Side-chain edits to a minibinder against a DUF2190 family protein

Target sequence: MAIPPVSYSRDTPKGYPGMIATTEPHHIISMVVAQASANIPFGRGVLFGTVEDTVALPTAIGKFAGVAVVDRTIPHEQGEAYKPFDQISVMKNGTIWVTALVAVAQGDDVYMTPTGTFTNVSNSDANQLLVGAEWATVTSGANQLAKLRLGVTK

Starting binder sequence: SRERIERTKKRFNALIETLKLEGVKDKEEYMVYFNSMLLQAQEAGDEEAAEETKKLMEEFLNQ

This is the structural model for those sequences.
């Protein structure tokens, strides 16, 4: 019979951290994970490193470089993360799935924490505002998958 | 100064809140981020922030 698409609803609303969320134009750059960086999980925010052409997992606020894009060629034993010296794909503009630390609403400002996770509050200036970013999804609680839109400003 | 010390306290506490939300339980894992905060203050030459961060780290370990 005319069945509402169960597979449509089951597959469509779910993504994976670091997965490009739309076919809209996006801008992804290739960088190198800094020697001193911890492993960078897919879908985490990264900062420019102190060495040319490097990025690092944040341990403090700093110069936002973009979001780590998933790379399916990374060995299973390494986890779902880039390691130091890996070539890393970083999205500067576009829409990407990430974990939202707290409940967010569509259109909310995006803040990055000192650990490279994402929220919608400054938390007493501890988090850094991502100018030109906004949440494209509504979530209802901590640590839920959400679409983060980068480069919204005109 | 008092303003700089208060800013350091706020940043330290915010980092704890963030790590708790991420589910970090192990004190040694917290200390990785605190050490990074300390190194950043030291590299910036911000002696007041570095000293306050050390104090807060000692207090955290003694809980």
């Amino acid at each position: 019979m005319a069945i509402p698409p169960v597979s449509y609803s089951r597959d469509t609303p779910k993504g994976y951290p670091g997965m490009i969320a739309t076919t809209e134009p996006h801008h992804i750059i290739s960088m190198v994970v800094a020697q001193a960086s911890a492993n960078i999980p897919f879908g985490r925010g990264v900062l420019f490193g102190t060495v040319e052409d490097t990025v690092a997992l944040p341990t403090a606020i700093g110069k936002f470089a973009g979001v780590a894009v998933v790379d399916r060629t990374i060995p299973h034993e390494q986890g779902e993360a880039y390691k130091p010296f890996d070539q890393i794909s970083v999205m500067k503009n576009g829409t990407i799935w990430v974990t939202a630390l707290v409940a967010v609403a569509q259109g909310d400002d995006v803040y990055m924490t000192p650990t490279g996770t994402f929220t919608n509050v400054s938390n007493s200036d501890a988090n850094q505002l991502l100018v030109g970013a906004e949440w494209a999804t509504v979530t209802s609680g901590a640590n839920q998958l959400a679409k983060l839109r980068l480069g919204v400003t005109k | 100064s008092r303003e700089r010390i208060e800013r350091t306290k706020k940043r330290f506490n915010a980092l704890i809140e963030t790590l708790k939300l991420e589910g970090v339980k192990d004190k040694e894992e917290y200390m990785v981020y605190f050490n990074s905060m300390l190194l950043q203050a030291q590299e910036a030459g911000d002696e007041e922030a570095a000293e306050e961060t050390k104090k807060l780290m000692e207090e955290f370990l003694n809980q």

The target is a DUF2190 family protein from Alphaproteobacteria, and the binder has 63 residues. The site includes target strand residues R44, T113 and T117, together with loop residues A34 to A38, T50, V51, A56 to A60, L101, P114, T115 and N123. It is rich in threonine and alanine, offering hydroxyls, backbone groups and small nonpolar surfaces.

In the starting design, L15, T18 and L21 of binder helix 1 rest against target P114, T113 and L101, respectively, while binder E22 hydrogen-bonds to target T115 and T117. On helix 2, binder Y33 lies against target T59 and T115, and binder S36 hydrogen-bonds to target T59.

All structures and outcomes here are computed, and none has been confirmed by experiment. Each step edits the binder and is compared with the incumbent, the best design up to that point.

Step 1. According to the prediction, the E22D variant binds far better than the starting design. The shorter acid on helix 1 keeps the hydrogen bonds to target T115 and T117 but no longer lies snugly against them. Elsewhere, binder L15 meets target T59, and binder E43 gains a hydrogen bond to target T50 and contact with V51. The benefit may owe more to this wider engagement than to aspartate itself. The variant becomes the incumbent.

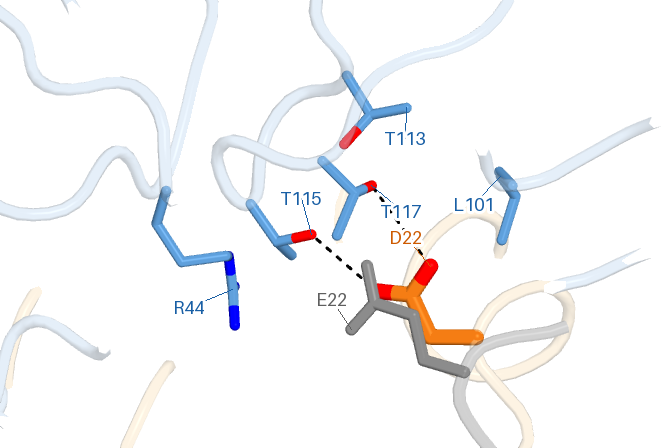
E22D near target T115 and T117, with the old side chain in gray, the new one in orange and target residues in blue. In every panel, a dashed line is a polar contact in that particular model; the description keeps to bonds found in a majority of the models.

Step 2. With T18D+D22E, predicted binding comes out about equal to the incumbent's. On helix 1, threonine 18 touches target T113, P114 and T115; aspartate stays against T113 and P114 and hydrogen-bonds to T113 and T115. Binder E22 keeps its hydrogen bonds and adds close contact with target T117. Threonine hydroxyls are natural partners for carboxylates, but the cost of stripping water from another charge may offset the new bonds. The incumbent stands.

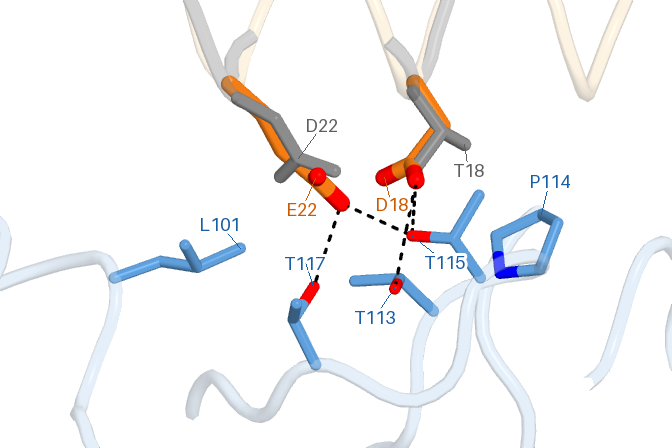
T18D+D22E beside target L101, T113, P114, T115 and T117.

Step 3. With L15Q+E43S, the binder may well bind far less avidly, as the model finds no reliable placement for it. In the incumbent, L15 on helix 1 covers target T59, and E43 on helix 2 reaches target T50 and V51. Glutamine makes a nonpolar contact polar, and serine is probably too short to replace glutamate. Either could contribute, and neither is kept.

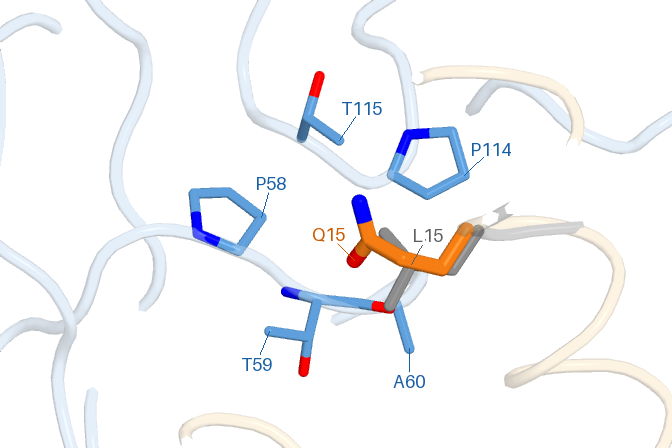
L15Q near target T59, A60 and P114, with the variant laid onto the incumbent's pose.

Step 4. R11N+V32I is a predicted gain for binding. Asparagine 11 on helix 1 touches target A60 as arginine does, and isoleucine 32 on helix 2, like valine, only grazes target A38. Binder D22 even loses its hydrogen bond to target T117, so the contacts do not explain the improvement. Both edits join E22D in the new incumbent.

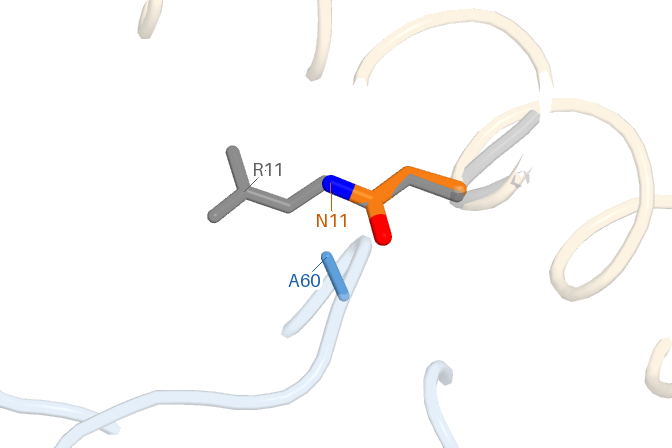
R11N next to target A60.

Step 5. For S36N, the computed verdict is strongly unfavorable. In the incumbent, this helix 2 serine hydrogen-bonds to the backbone of target A36 and A38; with asparagine, no dependable complex emerges. An amide can also bond to backbone, but this one probably needs more room than the loop allows. Serine stays.

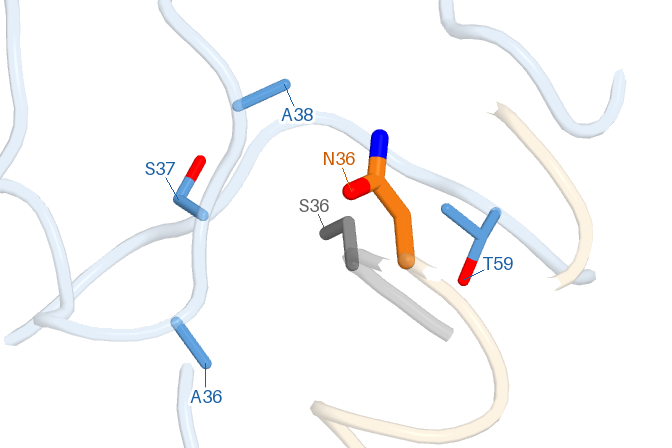
S36N at the target loop of A36, S37 and A38, with T59 nearby.

Step 6. The D22N+A44N mutant is expected to bind far less avidly than the incumbent. The binder adopts a different pose: residue 22 leaves target T115 for M19, I20 and R72, while residue 44 on helix 2, previously at the fringe of target T50, brushes S9. A neutral amide may hold the threonine hydroxyl less well than a carboxylate, although the edits are not separated. Both are discarded.

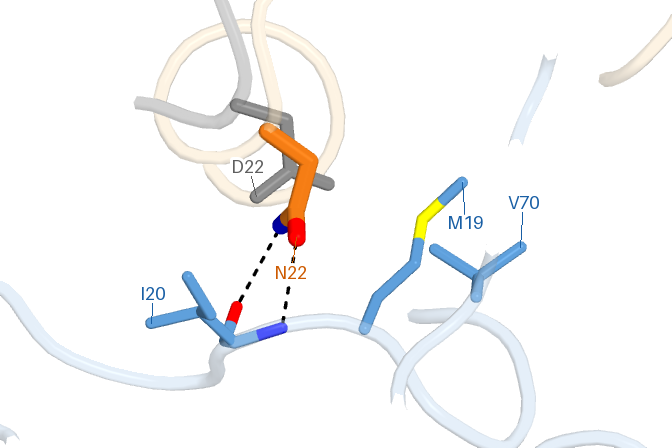
D22N near target M19, I20 and V70, with the earlier binder laid onto the new pose.

Step 7. According to the prediction, the Q40S variant binds worse than the incumbent. Glutamine on helix 2 lies along target A36 and hydrogen-bonds to the backbone of target L57, whereas serine only skims that alanine. Binder S36 also loses its bond to the backbone of target A38. The position appears to need enough length to carry a polar group across to L57, and glutamine is retained.

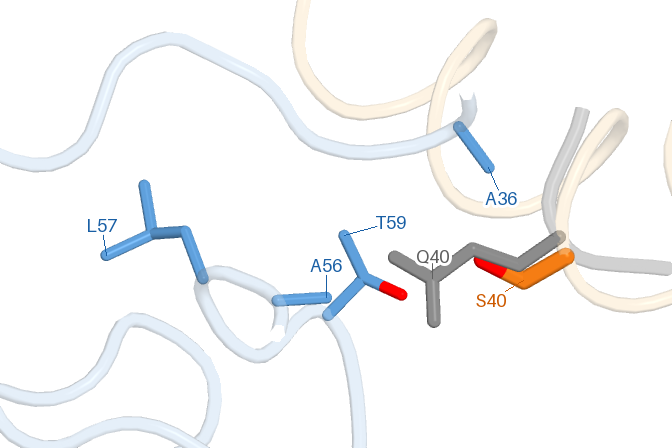
Q40S among target A36, A56, L57 and T59.

Step 8. With S36N+L39A, modelled binding comes out far weaker, and the binder's position is uncertain. The edits remove the serine that bonds to the target backbone and the helix 2 leucine that covers target A36. Since S36N alone has a similar effect, this step says little about L39. Neither edit is carried forward.

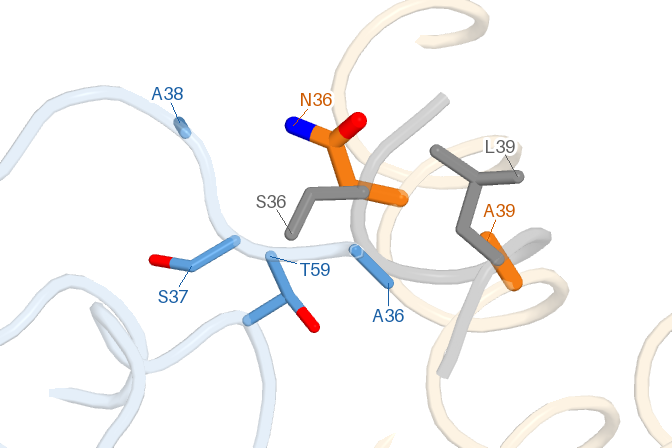
S36N+L39A beside target A36, S37, A38 and T59.

Step 9. With S36L, the binder is predicted to bind far less avidly, with no trustworthy pose. Leucine cannot reproduce serine's hydrogen bonds to the backbone of target A36 and A38, and it adds bulk. Together with asparagine, it suggests that larger side chains fit poorly here, polar or not. The incumbent is unchanged.

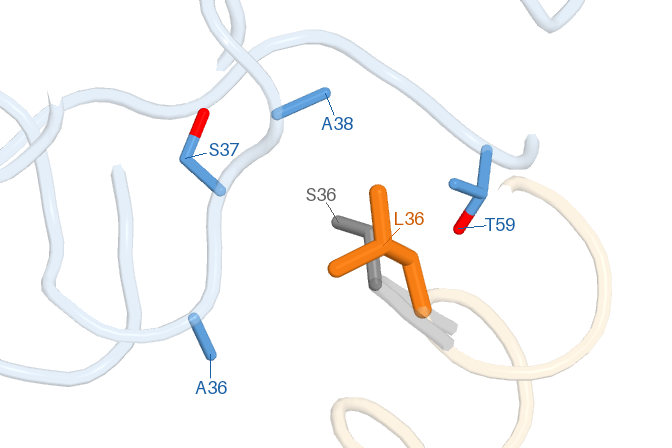
S36L facing target A36, S37, A38 and T59.

Step 10. I5V+N11R is a computed loss for binding. Residue 5 on helix 1 has no lasting target contact in either form, and arginine 11 touches target A60 just as asparagine does. Farther away, binder Q40 loses its hydrogen bond to the backbone of target L57. Taken with step 4, this hints that asparagine is preferable to arginine, though both comparisons include a second edit. The variant is dropped.

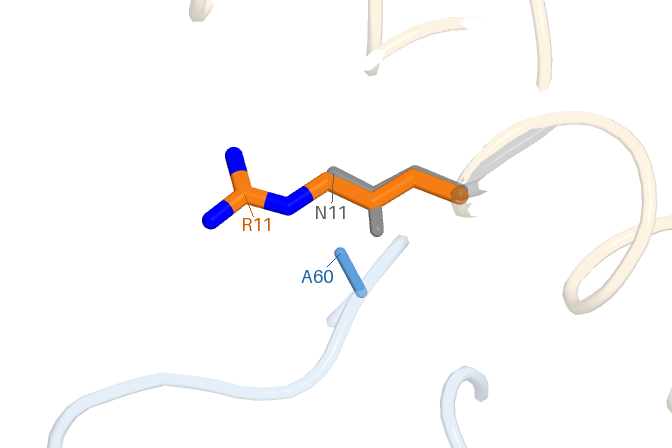
N11R next to target A60.

Step 11. For L15G+E43D, the predicted verdict is strongly unfavorable, and the complex cannot be placed with confidence. Glycine removes the side chain covering target T59 and tends to weaken helices. Aspartate keeps the charge of binder E43 but may fall short of target T50 and V51. The same positions change together in step 3, so their shares remain unresolved. Neither edit is kept.

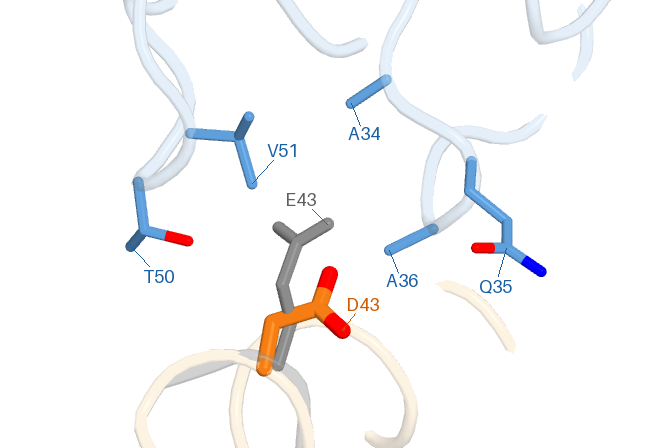
E43D near target A36, T50 and V51, with the variant laid onto the incumbent's pose.

Step 12. The N11Q+S36A mutant should, by the model, bind far less avidly than the incumbent. Glutamine 11 preserves the contact with target A60. Binder alanine 36 makes no side-chain hydrogen bonds and only lightly meets target A36, A38 and T59; a new bond from binder Q40 to target T59 does not compensate. The missing hydroxyl is the likelier cause, suggesting that small size alone is insufficient. The incumbent remains.

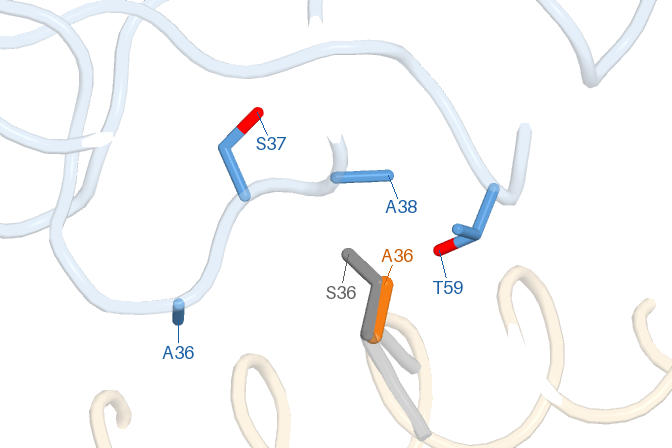
S36A opposite target A36, S37, A38 and T59.

Step 13. According to the prediction, the N11I+L19S variant binds far worse, and no settled pose is found. On helix 1, a branched nonpolar residue replaces the asparagine beside target A60, and serine replaces the leucine resting on target T115. Losing that nonpolar cover is a plausible cause, but isoleucine may also contribute. Both edits are set aside.

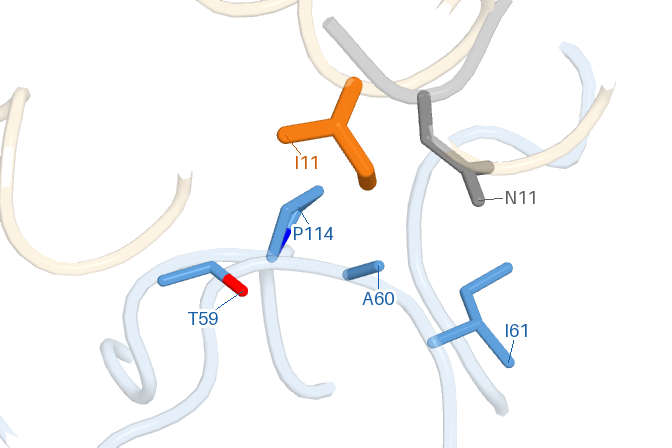
N11I near target T59, A60, I61 and P114, with the variant laid onto the incumbent's pose.

Step 14. With E43R, computed binding comes out far weaker, without a credible bound arrangement. Glutamate accepts a hydrogen bond from target T50 and lies against V51. Arginine is longer, oppositely charged and a donor, so it probably cannot take up the same geometry. This single edit shows that position 43 is sensitive in its own right, and glutamate stays.

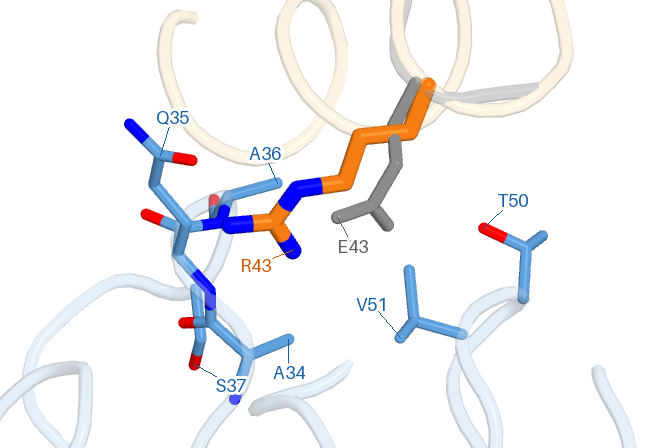
E43R near target A36, T50 and V51, with the variant laid onto the incumbent's pose.

Step 15. With D22E+I32V, the binder may well bind more avidly, the model suggests. Aspartate 22 bonds only to target T115, whereas glutamate also bonds to T117 and lies against L101 and T117. Residue 32 remains marginal to target A38. Glutamate's extra reach is the likelier source of the gain, and the contrast with step 1 suggests that the preferred length depends on the rest of the binder. The variant becomes the incumbent, with both positions restored to their starting residues and N11 retained.

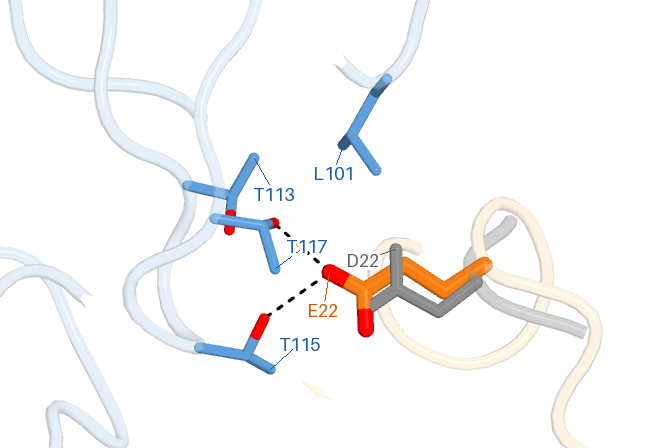
D22E beside target L101, T113, T115 and T117.

Step 16. S36A+E43S is a predicted loss for binding. Binder residue 36 gives up its hydrogen bonds to the backbone of target A36 and A38, and residue 43 trades its hold on target T50 and V51 for glancing contact with A36 and T50. Binder L15 gains contact with target P114 and binder Q40 bonds to target T59, apparently too little in return. The binder still docks and the penalty is milder than in step 12, for reasons the contacts leave unclear. Neither edit is kept.

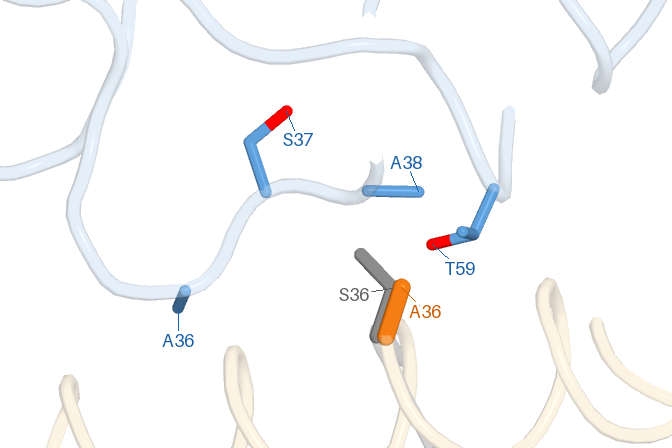
S36A beside target A36, S37, A38 and T59.

Step 17. For Q40R+E43Q, the modelled verdict is strongly unfavorable, with no well-defined pose. Arginine puts bulk and charge where glutamine reaches the backbone of target L57, and glutamine 43 keeps glutamate's length but lacks its charge beside target T50. Either change could unsettle helix 2, and the incumbent stands.

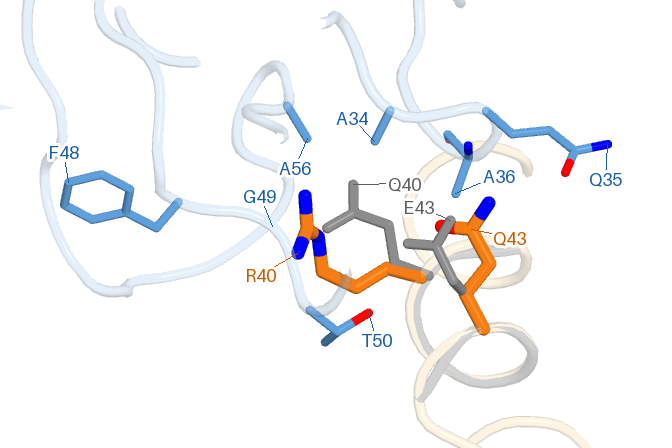
Q40R+E43Q near target A36, T50 and A56, with the variant laid onto the incumbent's pose.

Step 18. The E22D+E43R mutant is expected to bind far less avidly than the incumbent, and its placement is unreliable. It shortens the acid that spans target L101, T115 and T117 and reverses the charge facing target T50. E43R alone is similarly damaging in step 14, so little can be assigned to E22D. Both edits are rejected.

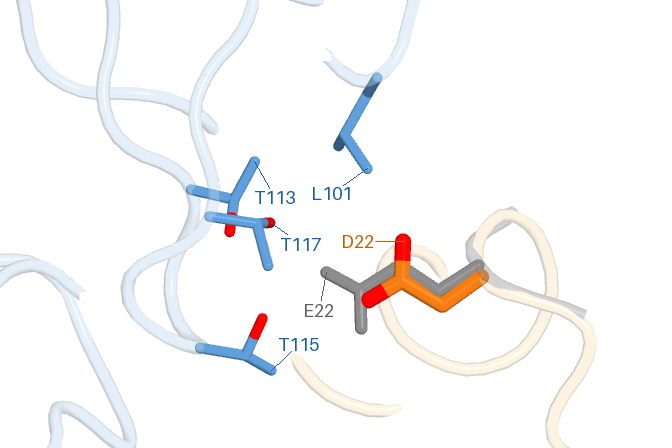
E22D near target L101, T115 and T117, with the variant laid onto the incumbent's pose.

The best design overall comes from step 15 and has this sequence: SRERIERTKKNFNALIETLKLEGVKDKEEYMVYFNSMLLQAQEAGDEEAAEETKKLMEEFLNQ

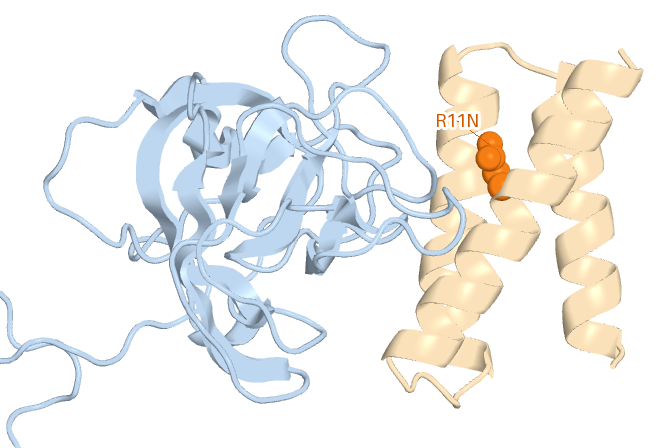
The final complex, with the target in pale blue, the binder in pale orange and the side chain that differs from the start as orange spheres.

This design has a confidently modelled interface and is predicted to bind far better than the start, from which it differs only by R11N. That comparison isolates the edit, although the shared contact with target A60 does not explain its effect.

On helix 1, the predictions favor asparagine at position 11 and an acid at 22 for the hydroxyls of target T115 and T117, with glutamate in the best design. They favor keeping leucines at 15 and 19 over target T59 and T115, though these change only in paired edits. Binder T18 sits against target T113 to T115, where aspartate appears tolerated alongside E22.

On helix 2, the predictions favor a small hydroxyl, serine, at 36 for the backbone of target A36 and A38, glutamine at 40 to reach the backbone of target L57, and glutamate at 43 for target T50 and V51. Binder Y33 bonds to target R44 and lies against L57 and T115, while binder M37 and L39 cover target T59 and A36; none of these is tested alone. The changes to avoid, by these predictions, are enlarging residue 36 or removing its hydroxyl, shortening residue 40 and placing arginine at 43. Every variant that replaces E43 or trims the helix 1 leucines, or makes them polar, is predicted to bind more weakly.